The target is an Immunity protein 30 domain-containing protein from Photorhabdus.

Target sequence, possibly a single domain: MNLIEDLKKSSSMDSPESIRIFSNTLRKMAESKDKKYLPIILNYLDDESEYTDMMKEIMGMAESFEAIDYVSTIIGFNEVLQKKALDWLDIIHYRITNSEKHIDI

Starting nanobody, numbered sequentially along the chain: QVQLQESGGGLVQAGGSLRLSCAVSGSISNILRLGWYRQAPGKQREFVASIRPDGSTYYRDSVKGRFTISRDNAKNTVYLQMNSLKPEDTAVYYCNARKIDVSRGGDLDIYWGQGTQVTVSS

A model of the two together, with the target as the first chain:
Amino acid sequence: MNLIEDLKKSSSMDSPESIRIFSNTLRKMAESKDKKYLPIILNYLDDESEYTDMMKEIMGMAESFEAIDYVSTIIGFNEVLQKKALDWLDIIHYRITNSEKHIDI
Amino acid sequence: QVQLQESGGGLVQAGGSLRLSCAVSGSISNILRLGWYRQAPGKQREFVASIRPDGSTYYRDSVKGRFTISRDNAKNTVYLQMNSLKPEDTAVYYCNARKIDVSRGGDLDIYWGQGTQVTVSS
């Protein structure tokens, strides 16, 4: 099973089935606890996407990883997110600074 | 809730200038950024410029050096100074505000104005 390919194939989000597959694949990636998936998941954030519920789900699944892995990935991925997902990046920064789990990292 | 009202659009010849204004009112706490988008007939809406509370600005590459976004906090107004206008700048320009809804742990709220037409003739 290749979770990265499954996520890519369902990323159009243009049907209830593709949305469900994308969401299930995100959950499987989060359950693996393998931090290699963090930048892959975050790369699908997009300020211009009409699927704002899925954007929230992407953010929530990324937040479910180990706090150190999540925060360090956000720091290292900052430039990429500034180009296409600045609003979501600002939300992420707000949520980090207002989270007991993440604030001291 | 945030209300946005644009003004300053019009007809201008290529090479000319316009200054768009956006009056911002309502519940303006926790604004992430204020900005401008534009939409030409038959095309997708596109980002033009934005300004953050710390004063930092961002621009679409095709308008860098020609357009300047600024804000006047005392008047709660954001401006887009458009210089060296080209026919391809013709579009409806929309003011945009993005705000954090802190009551839900950091949810995104997005607000749009009604738009103001900018037409650049050759």
């Amino acid at each position: 099973m290749n979770l990265i390919e499954d996520l890519k194939k369902s990323s159009s989000m243009d049907s209830p089935e593709s949305i469900r597959i994308f969401s299930n694949t995100l959950r499987k990636m989060a359950e693996s606890k393998d931090k290699k998936y963090l930048p892959i998941i975050l790369n699908y954030l997009d300020d211009e996407s009409e699927y704002t519920d899925m954007m929230k789900e992407i953010m929530g699944m990324a937040e479910s990883f180990e706090a150190i892995d999540y925060v360090s990935t956000i720091i290292g991925f900052n430039e990429v997110l500034q180009k296409k997902a600045l609003d979501w990046l600002d939300i992420i920064h707000y949520r980090i600074t207002n989270s007991e789990k993440h604030i001291d990292i | 809730q945030v209300q946005l009202q644009e003004s300053g659009g019009g007809l201008v010849q290529a090479g000319g200038s316009l200054r768009l204004s956006c009056a911002v009112s309502g519940s303006i706490s926790n604004i992430l950024r204020l900005g401008w988008y534009r939409q030409a007939p038959g095309k997708q809406r596109e980002f033009v410029a934005s300004i953050r509370p710390d004063g930092s600005t961002y621009y679409r590459d095709s308008v860098k050096g020609r357009f300047t976004i600024s804000r006047d906090n005392a008047k709660n107004t954001v401006y887009l100074q458009m210089n060296s206008l080209k026919p391809e700048d013709t579009a409806v320009y929309y003011c945009n505000a993005r705000k954090i809804d802190v009551s839900r742990g950091g949810d995104l709220d997005i607000y749009w104005g009604q738009g103001t037409q900018v037409t650049v003739s050759s």

All structures and binding effects here are computed estimates that only experiments could confirm.

The first trial changes the binder's Asp109 to Ala in CDR3, which shifts predicted binding very favorably. Neither side chain makes a steady contact with the target, so direct interactions do not explain the gain. One possibility is that losing a negative charge eases the approach to a surface bearing the target's Asp87 and Asp90. This variant becomes the baseline, the best design so far, on which further mutations are made.

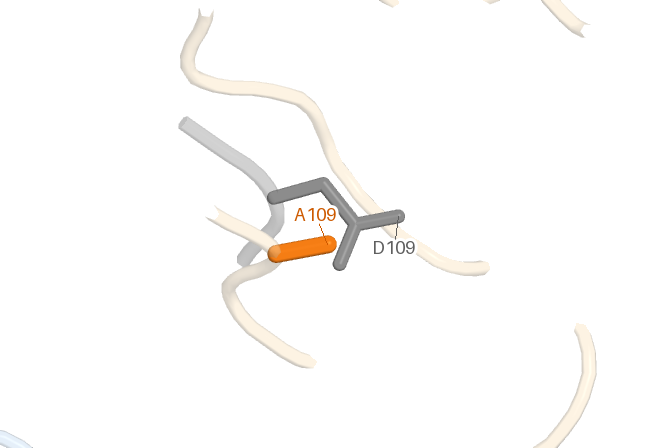
Asp109 to Ala, with the old side chain gray and the new one orange; target residues, blue in these close-ups, are too distant to be drawn here. Dashes in these pictures mark polar contacts in a single prediction; the text goes by what most predictions agree on, which may be fewer bonds.

In the presence of Gly106 to Phe, also in CDR3, predicted binding appears greatly diminished. The glycine backbone hydrogen-bonds to the target's Arg95, whereas phenylalanine instead rests against Tyr94, Arg95 and Asn98. The binder's Val102 loses its contact with Tyr94, although its Phe47 gains one with the target's Glu48. The added packing apparently fails to repay the disturbance to the loop.

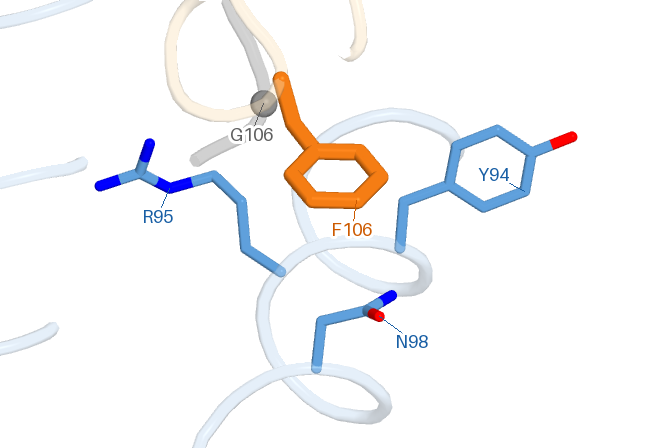
Gly106 to Phe, with the target's Tyr94, Arg95 and Asn98.

The consequence of Ala109 to Glu is much weaker predicted binding. Glutamate makes no steady target contact, but the binder's Gly106 loses its hydrogen bond to Arg95, while its Phe47 again meets Glu48. Both acidic residues fare far worse than alanine at 109, which suggests that negative charge is unwelcome here, though their greater size could also matter.

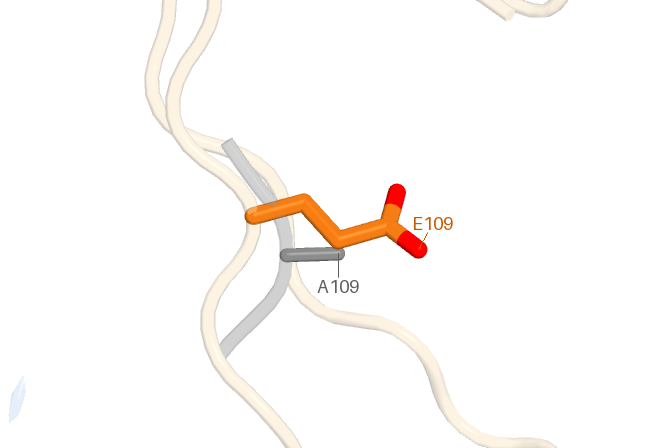
Ala109 to Glu, with no target residue close enough to be drawn.

With Arg52 to Lys in place in CDR2, predicted binding falls. Arginine lies against the target's Leu86 and forms a salt bridge with Asp87; lysine gives up both and pairs with Asp90. Elsewhere, the binder's Arg98 gains a salt bridge to Glu48 and its Leu108 reaches Asp87. Since the charge is conserved, the loss may reflect arginine's longer reach and broad, flat guanidinium group.

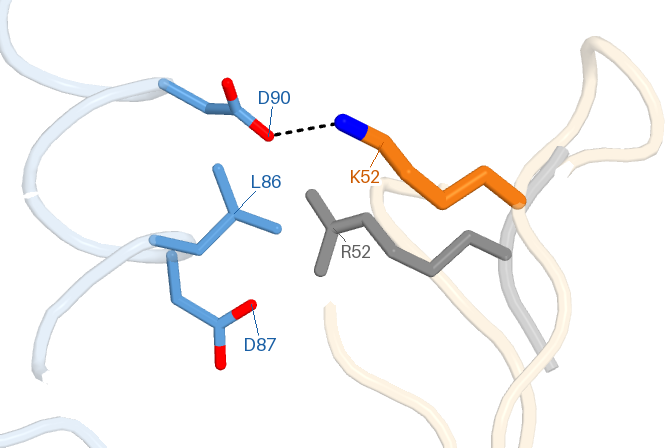
Arg52 to Lys, with the target's Leu86, Asp87 and Asp90.

Leu108 to Gly, when placed in the baseline's CDR3, shifts predicted binding very unfavorably. Leucine nestles against the target's Trp88 and Ile91, a natural match for a branched nonpolar side chain. With glycine, the complex can no longer be modelled reliably. The likely costs are an uncovered hydrophobic patch and a more flexible loop.

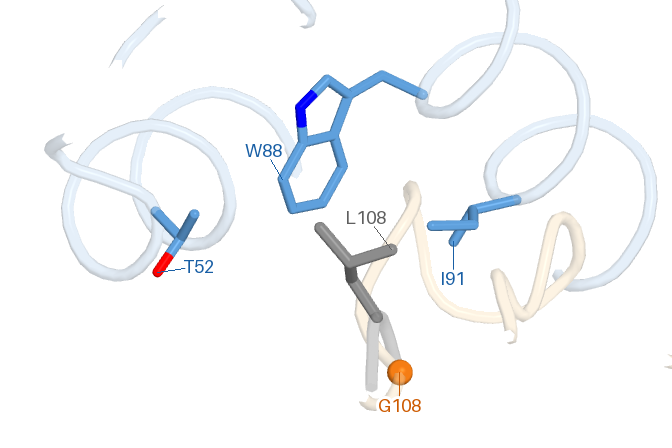
Leu108 to Gly, laid onto the earlier design's pose, with the target's Thr52, Trp88 and Ile91.

When Leu32 to Lys in CDR1 is combined with Gly106 to Arg, predicted binding appears sharply diminished. Leu32 sits against the target's Asp87, Asp90 and Ile91, while Gly106 bonds to Arg95. The variant has no dependable bound arrangement. Lysine might suit the aspartates but not Ile91, and the new arginine could repel Arg95; the trial cannot separate these effects.

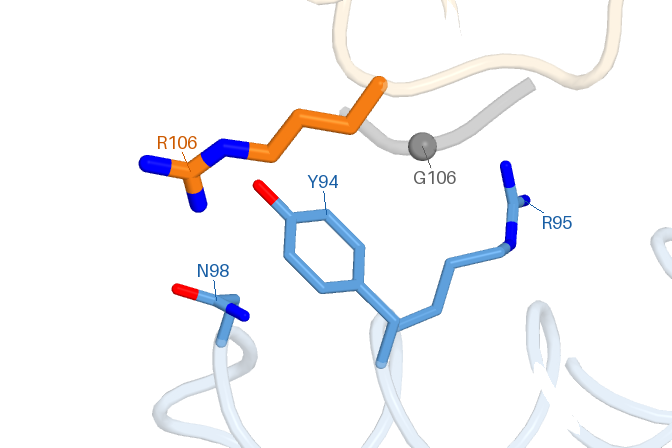
Gly106 to Arg, with the target's Tyr94, Arg95 and Asn98.

Changing Arg52 to Trp results in much weaker predicted binding, and the binder's position on the target becomes uncertain. Tryptophan could in principle cover the target's Leu86, but its rigid, neutral rings cannot replace the salt bridge to Asp87.

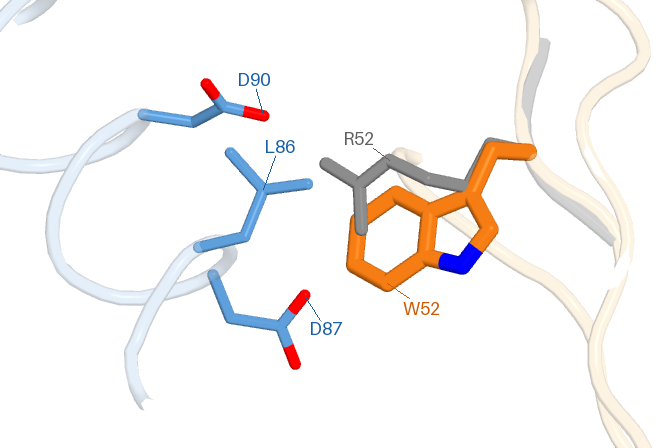
Arg52 to Trp, laid onto the earlier design's pose, with the target's Leu86, Asp87 and Asp90.

With Arg98 to Ala in CDR3, predicted binding falls steeply. This arginine forms a salt bridge with the target's Asp87 and a hydrogen bond to the backbone of Asp47, linking a helix and a loop. A methyl group can do neither, which probably explains why no convincing complex emerges.

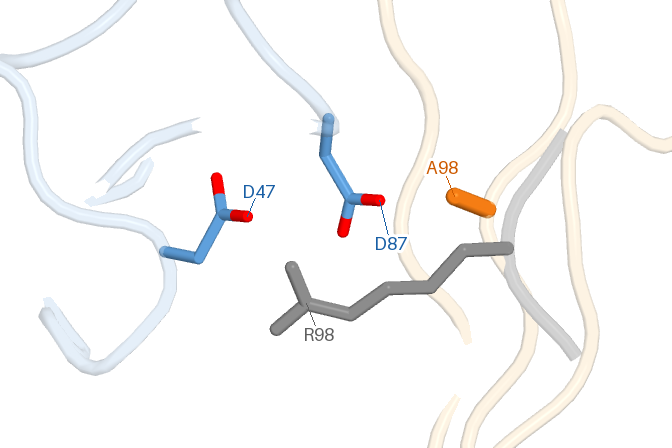
Arg98 to Ala, with the target's Asp47 and Asp87.

Arg52 to Ser shifts predicted binding far in the unfavorable direction, leaving the binding geometry unresolved. Serine is polar, but it is uncharged and presumably too short to reproduce arginine's contacts with the target's Leu86 and Asp87. Because a small residue also fares poorly, crowding alone cannot account for the losses at this position.

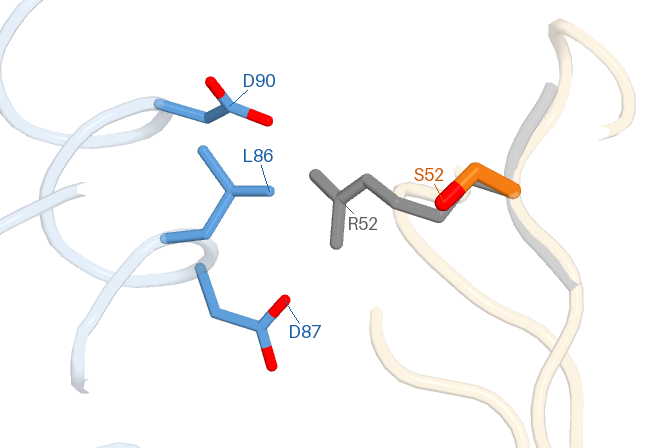
Arg52 to Ser, laid onto the earlier design's pose, with the target's Leu86, Asp87 and Asp90.

In the presence of Ile100 to Leu and Gly106 to Phe, both in CDR3, predicted binding appears greatly reduced. Ile100 fits against the target's Ile91 and Tyr94, and Gly106 bonds to Arg95, but the variant yields no trustworthy structure for comparison. Leucine keeps the nonpolar character with different branching. Phe106 is already very costly alone, so little can be concluded about Leu100.

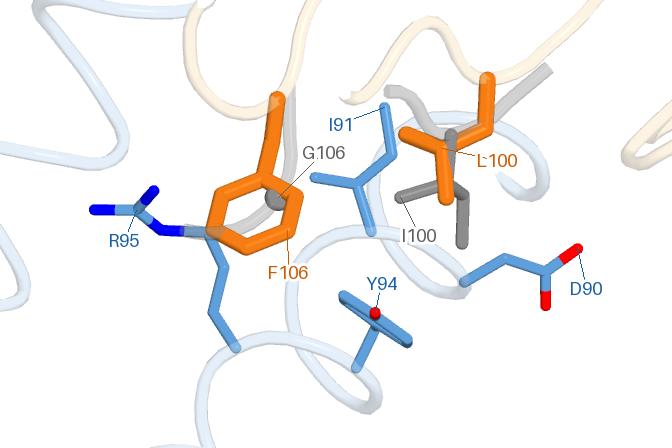
Ile100 to Leu and Gly106 to Phe, with the target's Asp90, Ile91, Tyr94 and Arg95.

The consequence of Arg52 to Met is severely weakened predicted binding, with no well-defined placement on the target. Methionine mimics the long, flexible stem of arginine and might suit the target's Leu86, but it offers Asp87 no charge. A nonpolar stem alone seems insufficient.

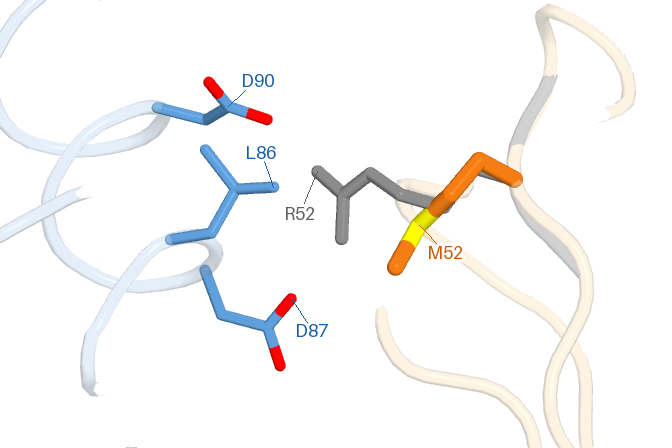
Arg52 to Met, laid onto the earlier design's pose, with the target's Leu86, Asp87 and Asp90.

With Ile100 to Pro and Asp107 to Asn in CDR3, predicted binding drops sharply, and the modelled complex is unreliable. In the baseline, Ile100 covers the target's Ile91 and Tyr94, while Asp107 lies against Lys56 and forms a salt bridge with it. Proline shortens the nonpolar side chain and constrains the backbone, and asparagine removes a charge. This trial alone cannot apportion the loss.

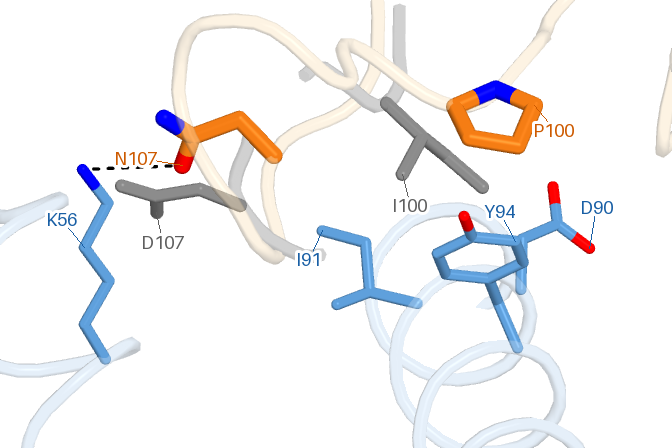
Ile100 to Pro and Asp107 to Asn, with the target's Lys56, Asp90, Ile91 and Tyr94.

Arg52 to Phe, introduced into the baseline, shifts predicted binding very unfavorably. Arginine's contacts with the target's Leu86 and Asp87 give way to an uncertain placement. Every neutral replacement tried here costs more than lysine, so positive charge appears to be the main requirement, with arginine's shape a further advantage.

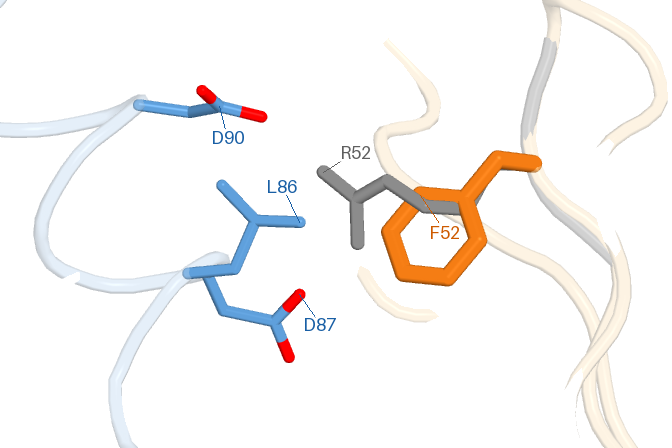
Arg52 to Phe, laid onto the earlier design's pose, with the target's Leu86, Asp87 and Asp90.

In the presence of Arg33 to Gly in CDR1, predicted binding appears much diminished, and no credible bound structure remains. Arg33 both leans on the target's Asp87 and forms a salt bridge with it. The binder's Arg52 and Arg98 also pair with that aspartate in the baseline, yet they apparently cannot compensate. Glycine may loosen the loop as well.

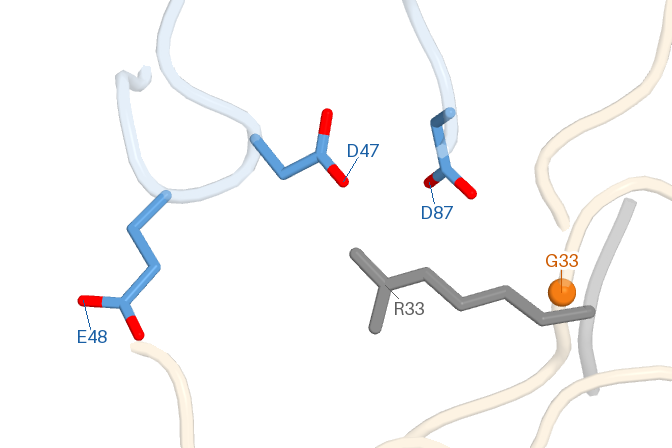
Arg33 to Gly, with the target's Asp47, Glu48 and Asp87.

The consequence of Asp107 to Asn on its own is strengthened predicted binding. Asparagine still rests against the target's Lys56, and although the salt bridge disappears, the backbone of the binder's Leu108 gains a hydrogen bond to that lysine. Salt bridges carry a desolvation cost, so a neutral amide with a neighboring backbone bond may be the better arrangement. The result also points to proline as the likely problem in the earlier pairing. The variant, carrying Ala109 and Asn107, becomes the baseline.

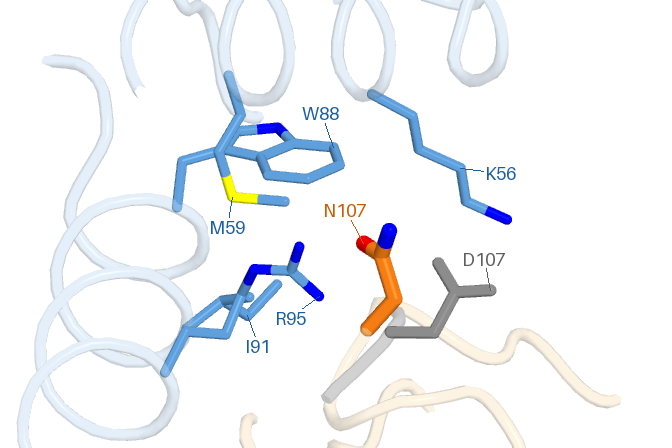
Asp107 to Asn, with the target's Lys56, Met59, Trp88, Ile91 and Arg95.

With Gly106 to Trp and Asn107 to Asp in place, predicted binding falls steeply. In this baseline, Gly106 only grazes the target's Ile91, Tyr94 and Arg95, and Asn107 contacts Lys56. The variant cannot be positioned with confidence. Restoring aspartate undoes a gain, but earlier designs form a modelled complex with it, so the bulky tryptophan probably contributes too.

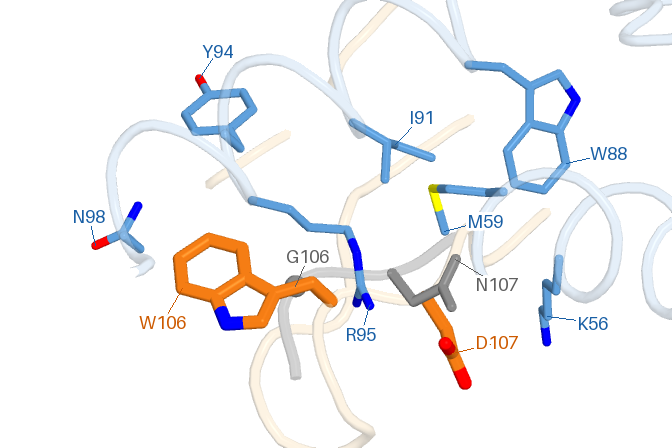
Gly106 to Trp and Asn107 to Asp, with target residues including Lys56, Ile91, Tyr94 and Arg95.

Leu32 to His, when placed in the baseline, makes predicted binding far less favorable and leaves the interface undetermined. Leucine fits against the target's Ile91 and the flanking Asp87 and Asp90. Although those aspartates might seem to invite a polar partner, this result and the earlier variant containing Lys32 are both consistent with a need for nonpolar packing.

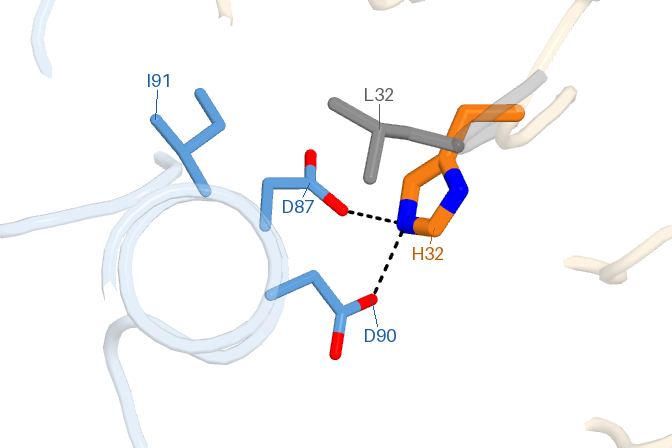
Leu32 to His, with the target's Asp87, Asp90 and Ile91.

In the presence of Arg98 to Leu and Leu108 to Phe, predicted binding appears greatly diminished, without a reliable model of the complex. Arg98 pairs with the target's Asp87, while Leu108 fits among Thr52, Trp88 and Ile91 and bonds through its backbone to Lys56. Losing the charge at 98 could suffice, as the alanine variant suggests, so whether 108 can accept a ring remains open.

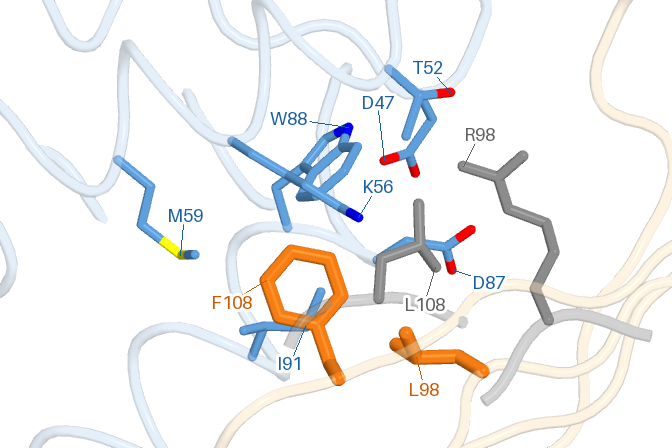
Arg98 to Leu and Leu108 to Phe, with target residues including Lys56, Asp87, Trp88 and Ile91.

Combining Ser56 to Ala in CDR2 with Arg104 to Tyr in CDR3 results in stronger predicted binding. The binder's residue 56 has no steady target contact before or after. Arg104 also has none, and tyrosine merely brushes the target's Arg95. Elsewhere, the binder's Arg33 gains a salt bridge to Asp47. An indirect adjustment of the fit is plausible, but neither mutation can be credited individually. Both are kept.

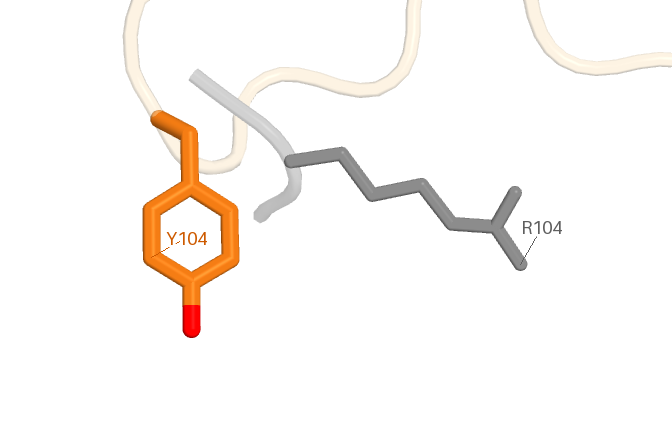
Arg104 to Tyr, with the old binder laid onto the new pose and no target residue close enough to be drawn.

The best design overall thus carries Ser56 to Ala, Arg104 to Tyr, Asp107 to Asn and Asp109 to Ala. Its interface is modelled with confidence, and its predicted binding is far better than that of the starting nanobody.

Final sequence: QVQLQESGGGLVQAGGSLRLSCAVSGSISNILRLGWYRQAPGKQREFVASIRPDGATYYRDSVKGRFTISRDNAKNTVYLQMNSLKPEDTAVYYCNARKIDVSYGGNLAIYWGQGTQVTVSS

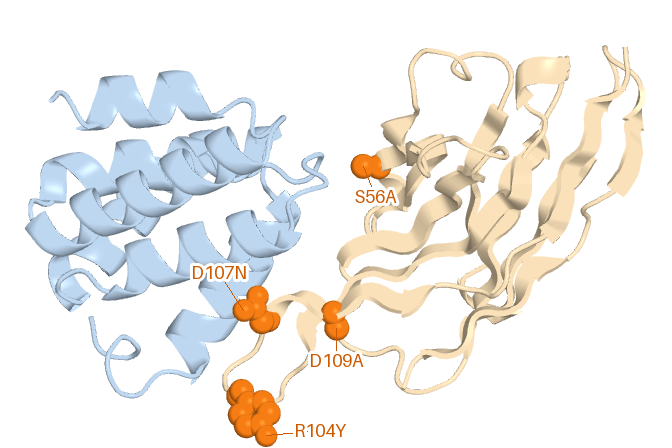
The final complex, with the target pale blue, the binder pale orange and the side chains that differ from the start as orange spheres.

For this target, the predictions favor arginines at binder positions 33, 52 and 98, converging on the target's Asp87. In the final model, Arg33 also reaches Asp47, and Arg52 reaches Asp90 and Leu86. Every replacement tried at these positions lowers predicted binding, even lysine at 52.

Beside this charged cluster, the predictions favor branched nonpolar side chains: the binder's Leu32, Ile100 and Leu108 around the target's Ile91, with Ile100 and Val102 on Tyr94, and Leu108 against Trp88 and Thr52. The evidence is most direct for 32 and 108, since 100 is changed only alongside other mutations and 102 is untested.

Along the rest of CDR3, the predictions favor glycine at 106, whose backbone bonds to the target's Arg95, neutral asparagine at 107 beside Lys56, and alanine at 109. Ala56 and Tyr104 are supported only as a pair. They argue against bulk at 106, histidine at 32, removal of the side chain at 108, and acidic residues at 107 or 109, even where a salt bridge to the target's Lys56 is available.